Engineer: The target is a carbohydrate-binding protein from Corallococcus exercitus, possibly one domain of it: MLLLPTLALAADRGAWAPGVAYAVGDIASYGGKGYDCRQAHTSLVGWEPPNVLALWLERTGTPPADTQAPTA

The starting binder is: MSKKMSFEDARREMLEEFKANISSLTSEAAIKRLVRRHLSAYFEDNFDEMRKTLSARMIREIMDSMIEAHAKKLLALAKALAS

Analyst: Every structure and change in binding here is predicted, not measured.

Engineer: Is the binder worse after swapping its Phe7 to Asn and Ile62 to Thr?

Analyst: No, predicted binding is about the same, so the start remains the running best. Asn7 keeps target Gly46 but loses Val45, as does binder Glu8. Thr62, branched like isoleucine, still meets target Trp47, Val52 and Leu55, while binder Leu54 gains target His41.

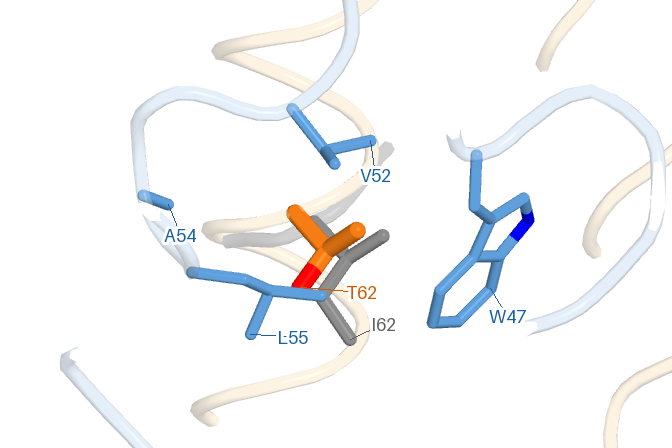
Ile62 to Thr, with the old side chain gray, the new one orange, and target Trp47, Val52 and Leu55 blue. Only one of the repeated predictions is pictured each time, with dashes for its possible hydrogen bonds; the discussion ignores those that don't recur across predictions.

Engineer: Better, worse or tie: Phe7 to Tyr, Met58 to His, Ile62 to Phe and His70 to Asn?

Analyst: Far worse, by prediction. The candidate has no reliable placement on the target, so contacts cannot explain the result.

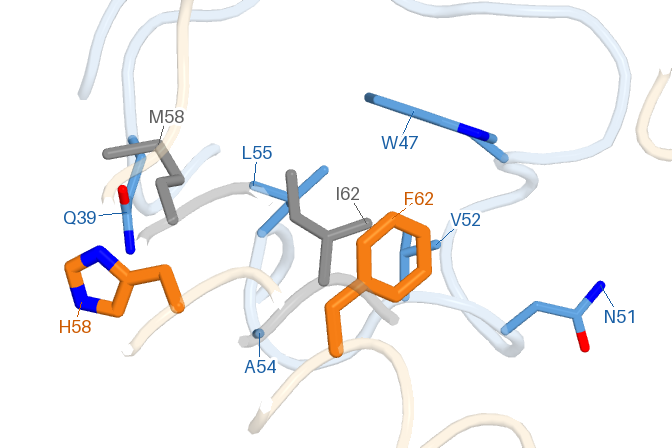
Ile62 to Phe and Met58 to His, with target Gln39, Trp47 and Leu55.

Engineer: True or false: Lys3 to His, Ala30 to Ser, Ser65 to Asp and Ile67 to Val would outperform the running best.

Analyst: True in the prediction, and this becomes the running best. Ser65 rested against target Ala54; Asp65 meets target Val52 and Leu53 and hydrogen-bonds to the backbone of Leu53 and Ala54. Binder Met66 also gains target Asn51. A carboxylate suits a loop's exposed backbone NH groups, and the other swapped residues make no lasting contact, though no swap is isolated.

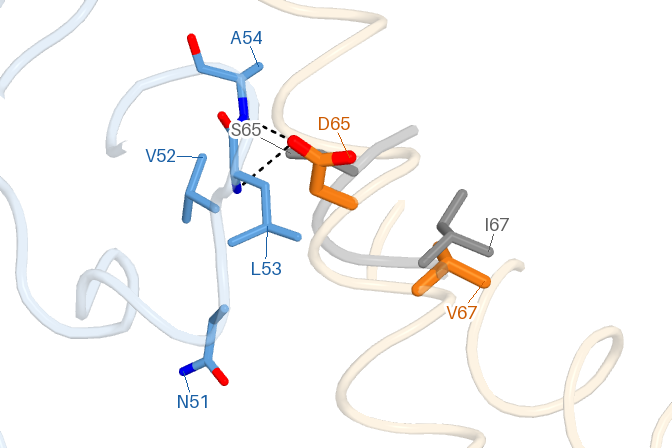
Ser65 to Asp and Ile67 to Val, with target Val52, Leu53 and Ala54.

Engineer: How do Met1 to Gln and Ile62 to Val affect the favourability of binding?

Analyst: It is predicted to rise, and both swaps join the running best. Gln1 stays off the interface. Val62 keeps target Trp47 and Leu55 but releases Val52. Binder Thr53 gains target Trp47 and a hydrogen bond to the Thr42 backbone, and binder Leu54 reaches target His41, while binder Glu8, Tyr42 and Phe43 lose contacts. The smaller valine may let the binder settle differently.

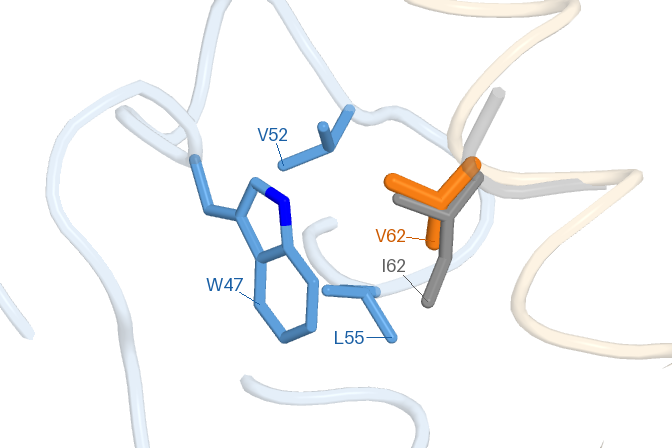
Ile62 to Val, with target Trp47, Val52 and Leu55.

Engineer: Is binding worse after Phe7 to Met and Leu54 to Ile?

Analyst: Yes, it is modelled as worse, so the running best stands. Met7 keeps the same partners, but Ile54 loses target Leu55, perhaps because it branches closer to the backbone. Binder Lys73 loses its hydrogen bond to target Asn51, although binder Arg11 gains a salt bridge to target Glu48.

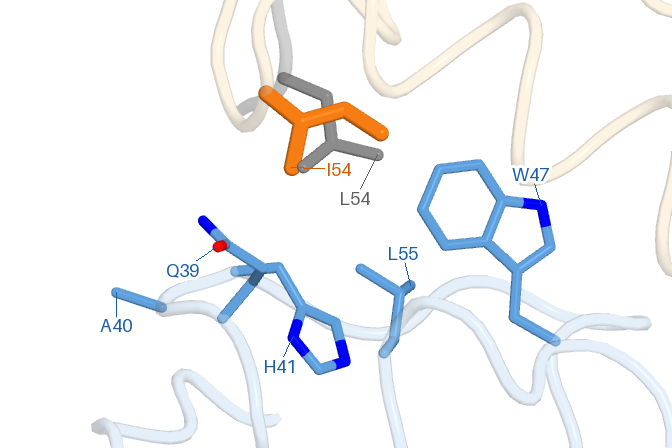
Leu54 to Ile, with target His41, Trp47 and Leu55.

Engineer: How would you tag Thr53 to Asp, Asp65 to Ser, Ala69 to Val and Ala82 to Lys?

Analyst: Worse in predicted binding. Asp53 bonds to target Thr42 but leaves Trp47, and Ser65 gives up both backbone hydrogen bonds, plausibly a costly loss. Val69 still meets target Asn51, and Lys82 makes no lasting contact.

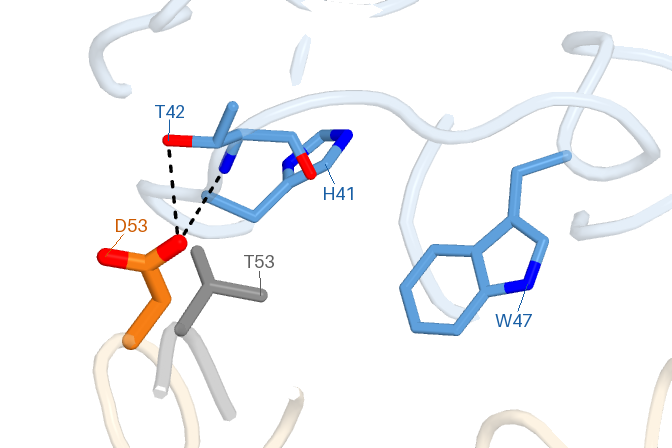
Thr53 to Asp, with target His41, Thr42 and Trp47.

Engineer: True or false: Leu54 to Tyr, Glu61 to Gln, Asp65 to Asn and Lys73 to Ile would beat the running best.

Analyst: False, it is expected to fall far short. Tyr54 and Gln61 add hydrogen bonds to target Thr42 and Gln39, and Asn65 keeps aspartate's contacts without its charge. But Ile73 cannot bond to target Asn51, and binder Thr53 loses its hold. New hydrogen bonds need not repay lost ones.

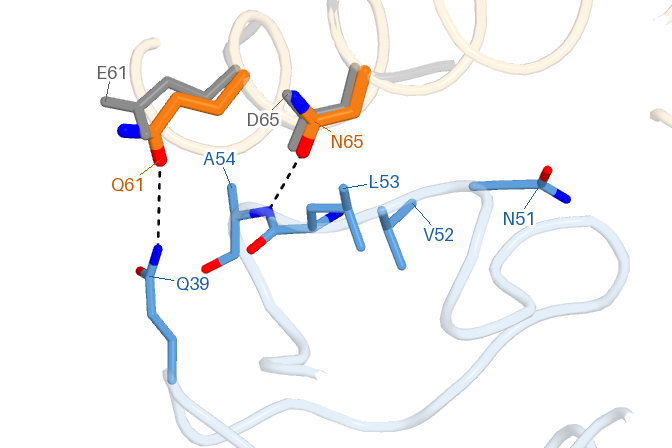
Asp65 to Asn and Glu61 to Gln, with target Gln39, Leu53 and Ala54.

Engineer: What happens to favourability with Val62 to Asn and Lys73 to Arg?

Analyst: Computed favourability drops sharply. Both positions keep their partners, but binder Thr53 loses target Thr42 and Trp47. Asn62 puts a polar amide against target Trp47 and Leu55, where shedding water may be costly, though Arg73 could share the blame.

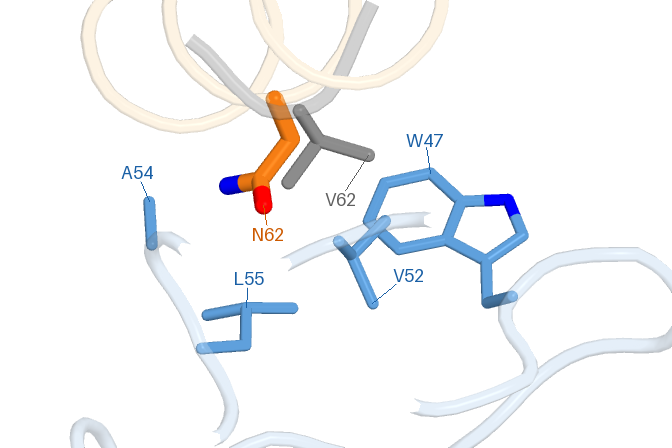
Val62 to Asn, with target Trp47 and Leu55.

Engineer: Is the binder worse with Phe7 to Tyr, Glu8 to Ile, Glu61 to Tyr and Asp65 to Tyr?

Analyst: Yes, it is predicted to bind worse. Tyr7 keeps its partners, Ile8 gains target Val45, and Tyr61 only grazes target Ala54. Tyr65 lies against target Leu53 and Ala54 without aspartate's backbone bonds, suggesting that bulk is a poor substitute for them.

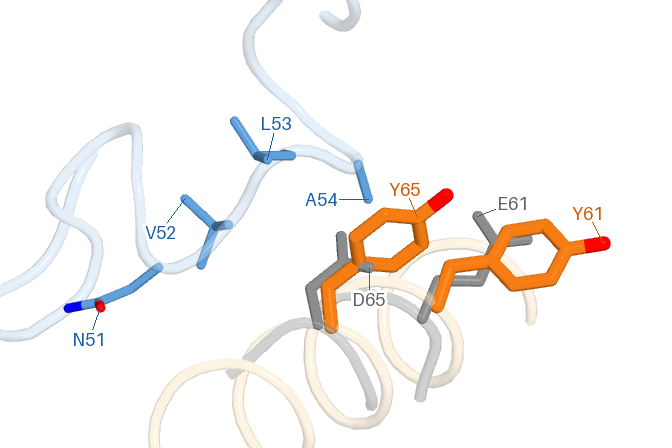
Asp65 to Tyr and Glu61 to Tyr, with target Leu53 and Ala54.

Engineer: Better, worse or tie for Glu61 to Met and Asp65 to Pro?

Analyst: Much worse, as modelled. Position 61 still hardly reaches the target, and Pro65 loses all of aspartate's contacts. Lacking a backbone NH, proline may also disturb the binder's third helix.

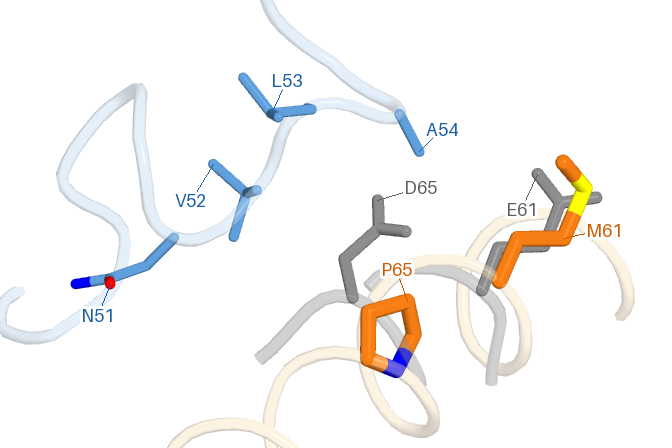
Asp65 to Pro and Glu61 to Met, with target Val52, Leu53 and Ala54.

Engineer: True or false: Phe7 to Lys with Met58 to Tyr would outperform the running best.

Analyst: False, predicted binding is far weaker. Tyr58 adds a hydrogen bond to target Gln39, but Lys7 loses target Val45, a nonpolar partner that probably suits phenylalanine better. Binder Thr53, Met66 and Ala69 also lose some packing.

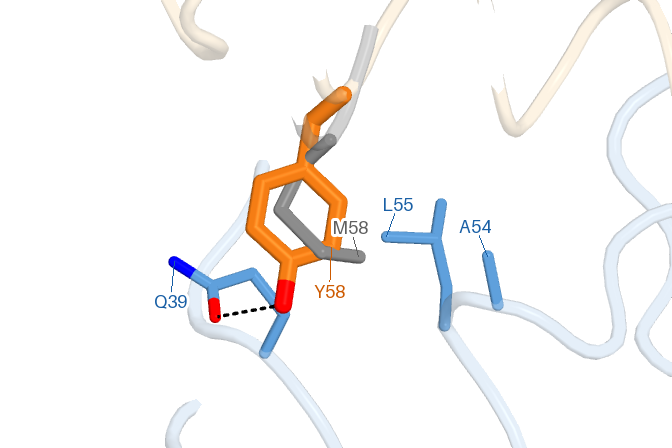
Met58 to Tyr, with target Gln39, Ala54 and Leu55.

Engineer: How does favourability respond to Met50 to Phe, Thr53 to Leu, Met66 to Tyr and His70 to Leu?

Analyst: It falls steeply in the prediction. Binder Met50, Thr53 and Met66 all touched target Trp47, so larger replacements might crowd it, but no dependable bound structure emerges to confirm that.

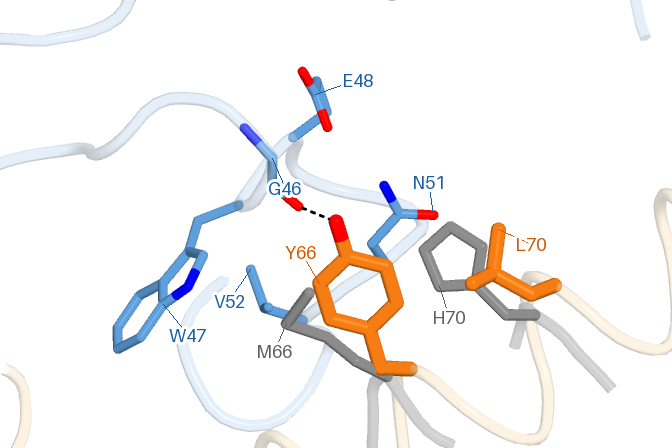
Met66 to Tyr and His70 to Leu, with target Gly46, Trp47 and Asn51.

Engineer: Does the binder do worse after Met58 to Gln and Lys73 to Leu?

Analyst: Yes, it is expected to bind far worse. Gln58 trades packing against target Gln39 for a hydrogen bond, while Leu73 has no side-chain donor for target Asn51. Binder Thr53 also comes away, so several losses may contribute.

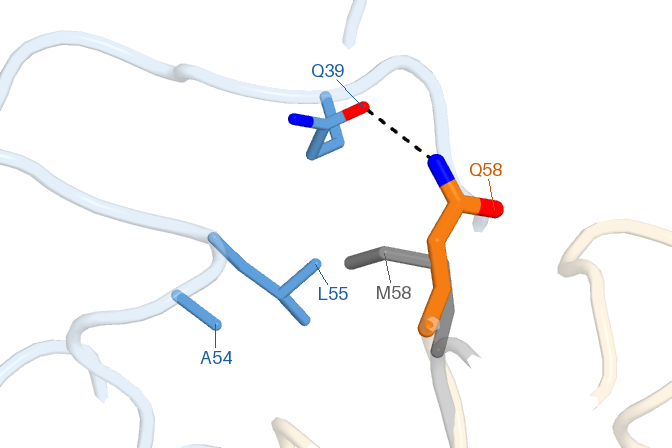
Met58 to Gln, with target Gln39, Ala54 and Leu55.

Engineer: Which tag fits Asp65 to Leu and Ala69 to His: better, worse or tie?

Analyst: Worse, by a wide predicted margin. His69 adds a hydrogen bond to target Asn51, but Leu65 only touches target Ala54. Its nonpolar side chain cannot accept the backbone bonds, which probably matters more.

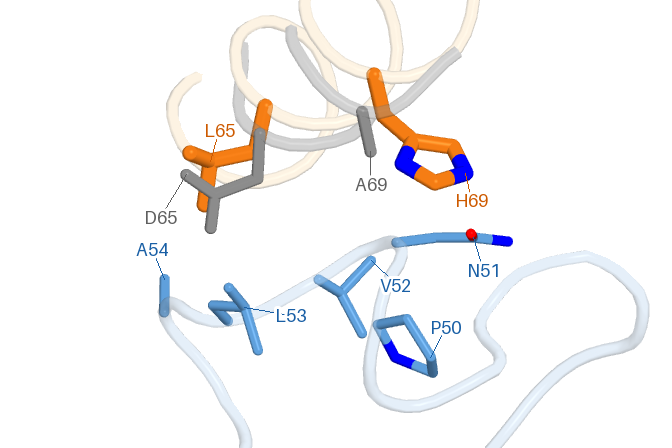
Asp65 to Leu and Ala69 to His, with target Asn51, Leu53 and Ala54.

Engineer: True or false: Phe7 to Met and Met66 to Tyr would improve on the running best.

Analyst: False, computed binding is much poorer. Met7 keeps its partners. Tyr66 gains a bond to the target's Gly46 backbone but loses Val52, and binder Thr53 slips off target Trp47. A rigid ring may fit position 66 less well than flexible methionine, though these modest shifts hardly explain so large a drop.

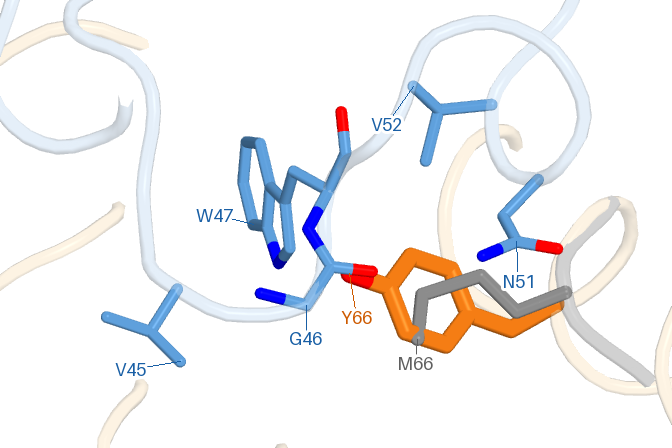
Met66 to Tyr, with target Gly46, Trp47 and Val52.

Engineer: What do Tyr42 to Asn, Thr53 to Asn, Leu54 to Phe and Glu61 to Arg do to favourability?

Analyst: It is predicted to go far down. Asn53 loses target Thr42 and Trp47, perhaps because it lacks threonine's compact pairing of hydroxyl and methyl. Phe54 exchanges target Leu55 for Gln39. Binder positions 42 and 61 have little contact before or after.

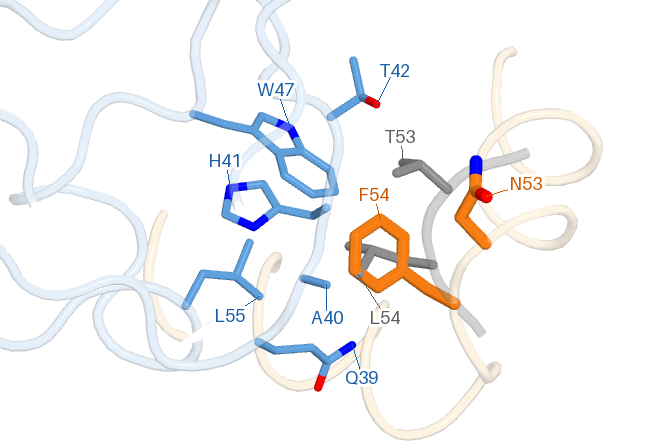
Leu54 to Phe and Thr53 to Asn, with target His41, Thr42 and Trp47.

Engineer: Is the candidate with Phe7 to Tyr, Glu8 to Ala, Leu54 to Gln and Val62 to Tyr worse than the running best?

Analyst: Yes, modelled binding is worse. Little changes at binder positions 7 and 8. Gln54 trades leucine's packing for a bond to the target's Ala40 backbone. Tyr62 adds target Val52 and Ala54, yet binder Thr53 detaches, possibly because the larger ring shifts the fit.

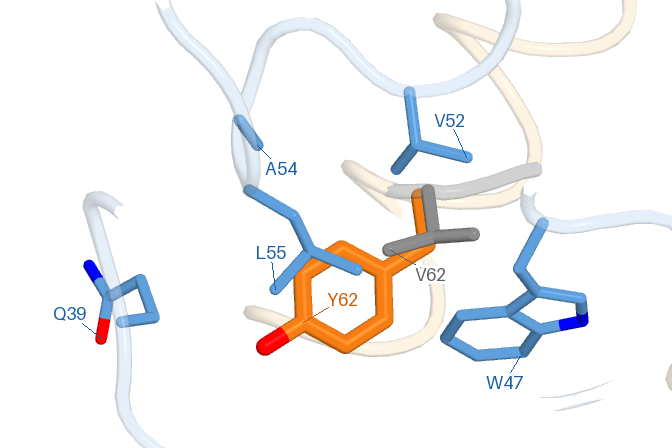
Val62 to Tyr, with target Trp47, Val52, Ala54 and Leu55.

Engineer: Which design is best overall?

Analyst: The one carrying Met1 to Gln, Lys3 to His, Ala30 to Ser, Ile62 to Val, Ser65 to Asp and Ile67 to Val. It is predicted to bind far better than the start, with a confidently modelled interface: QSHKMSFEDARREMLEEFKANISSLTSEASIKRLVRRHLSAYFEDNFDEMRKTLSARMIREVMDDMVEAHAKKLLALAKALAS

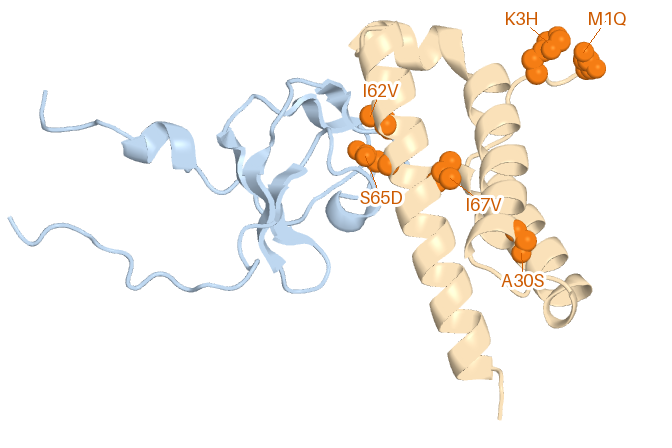
The final complex, with the target pale blue, the binder pale orange and side chains that differ from the start as orange spheres.

Engineer: What does this target want from a binder?

Analyst: The predictions favour nonpolar packing around target Trp47, supplied by binder Met50, Leu54, a small branched Val62 and a flexible Met66. Around that core, binder Phe7 covers target Val45 and Gly46, binder Met58 meets target Gln39, and binder Ala69 meets target Asn51. They also favour polar anchors: binder Asp65 on the target's Leu53 and Ala54 backbone, binder Thr53 on its Thr42 backbone, and binder Lys73 on its Asn51.

Because the swaps come in groups, the cautions are inferences. The predictions argue against replacing binder Asp65, Thr53 or Leu54, against aromatic rings at 62 or 66, against an amide at 62, and against nonpolar side chains at 73. They favour preserving the existing fit over adding a hydrogen bond that disturbs it.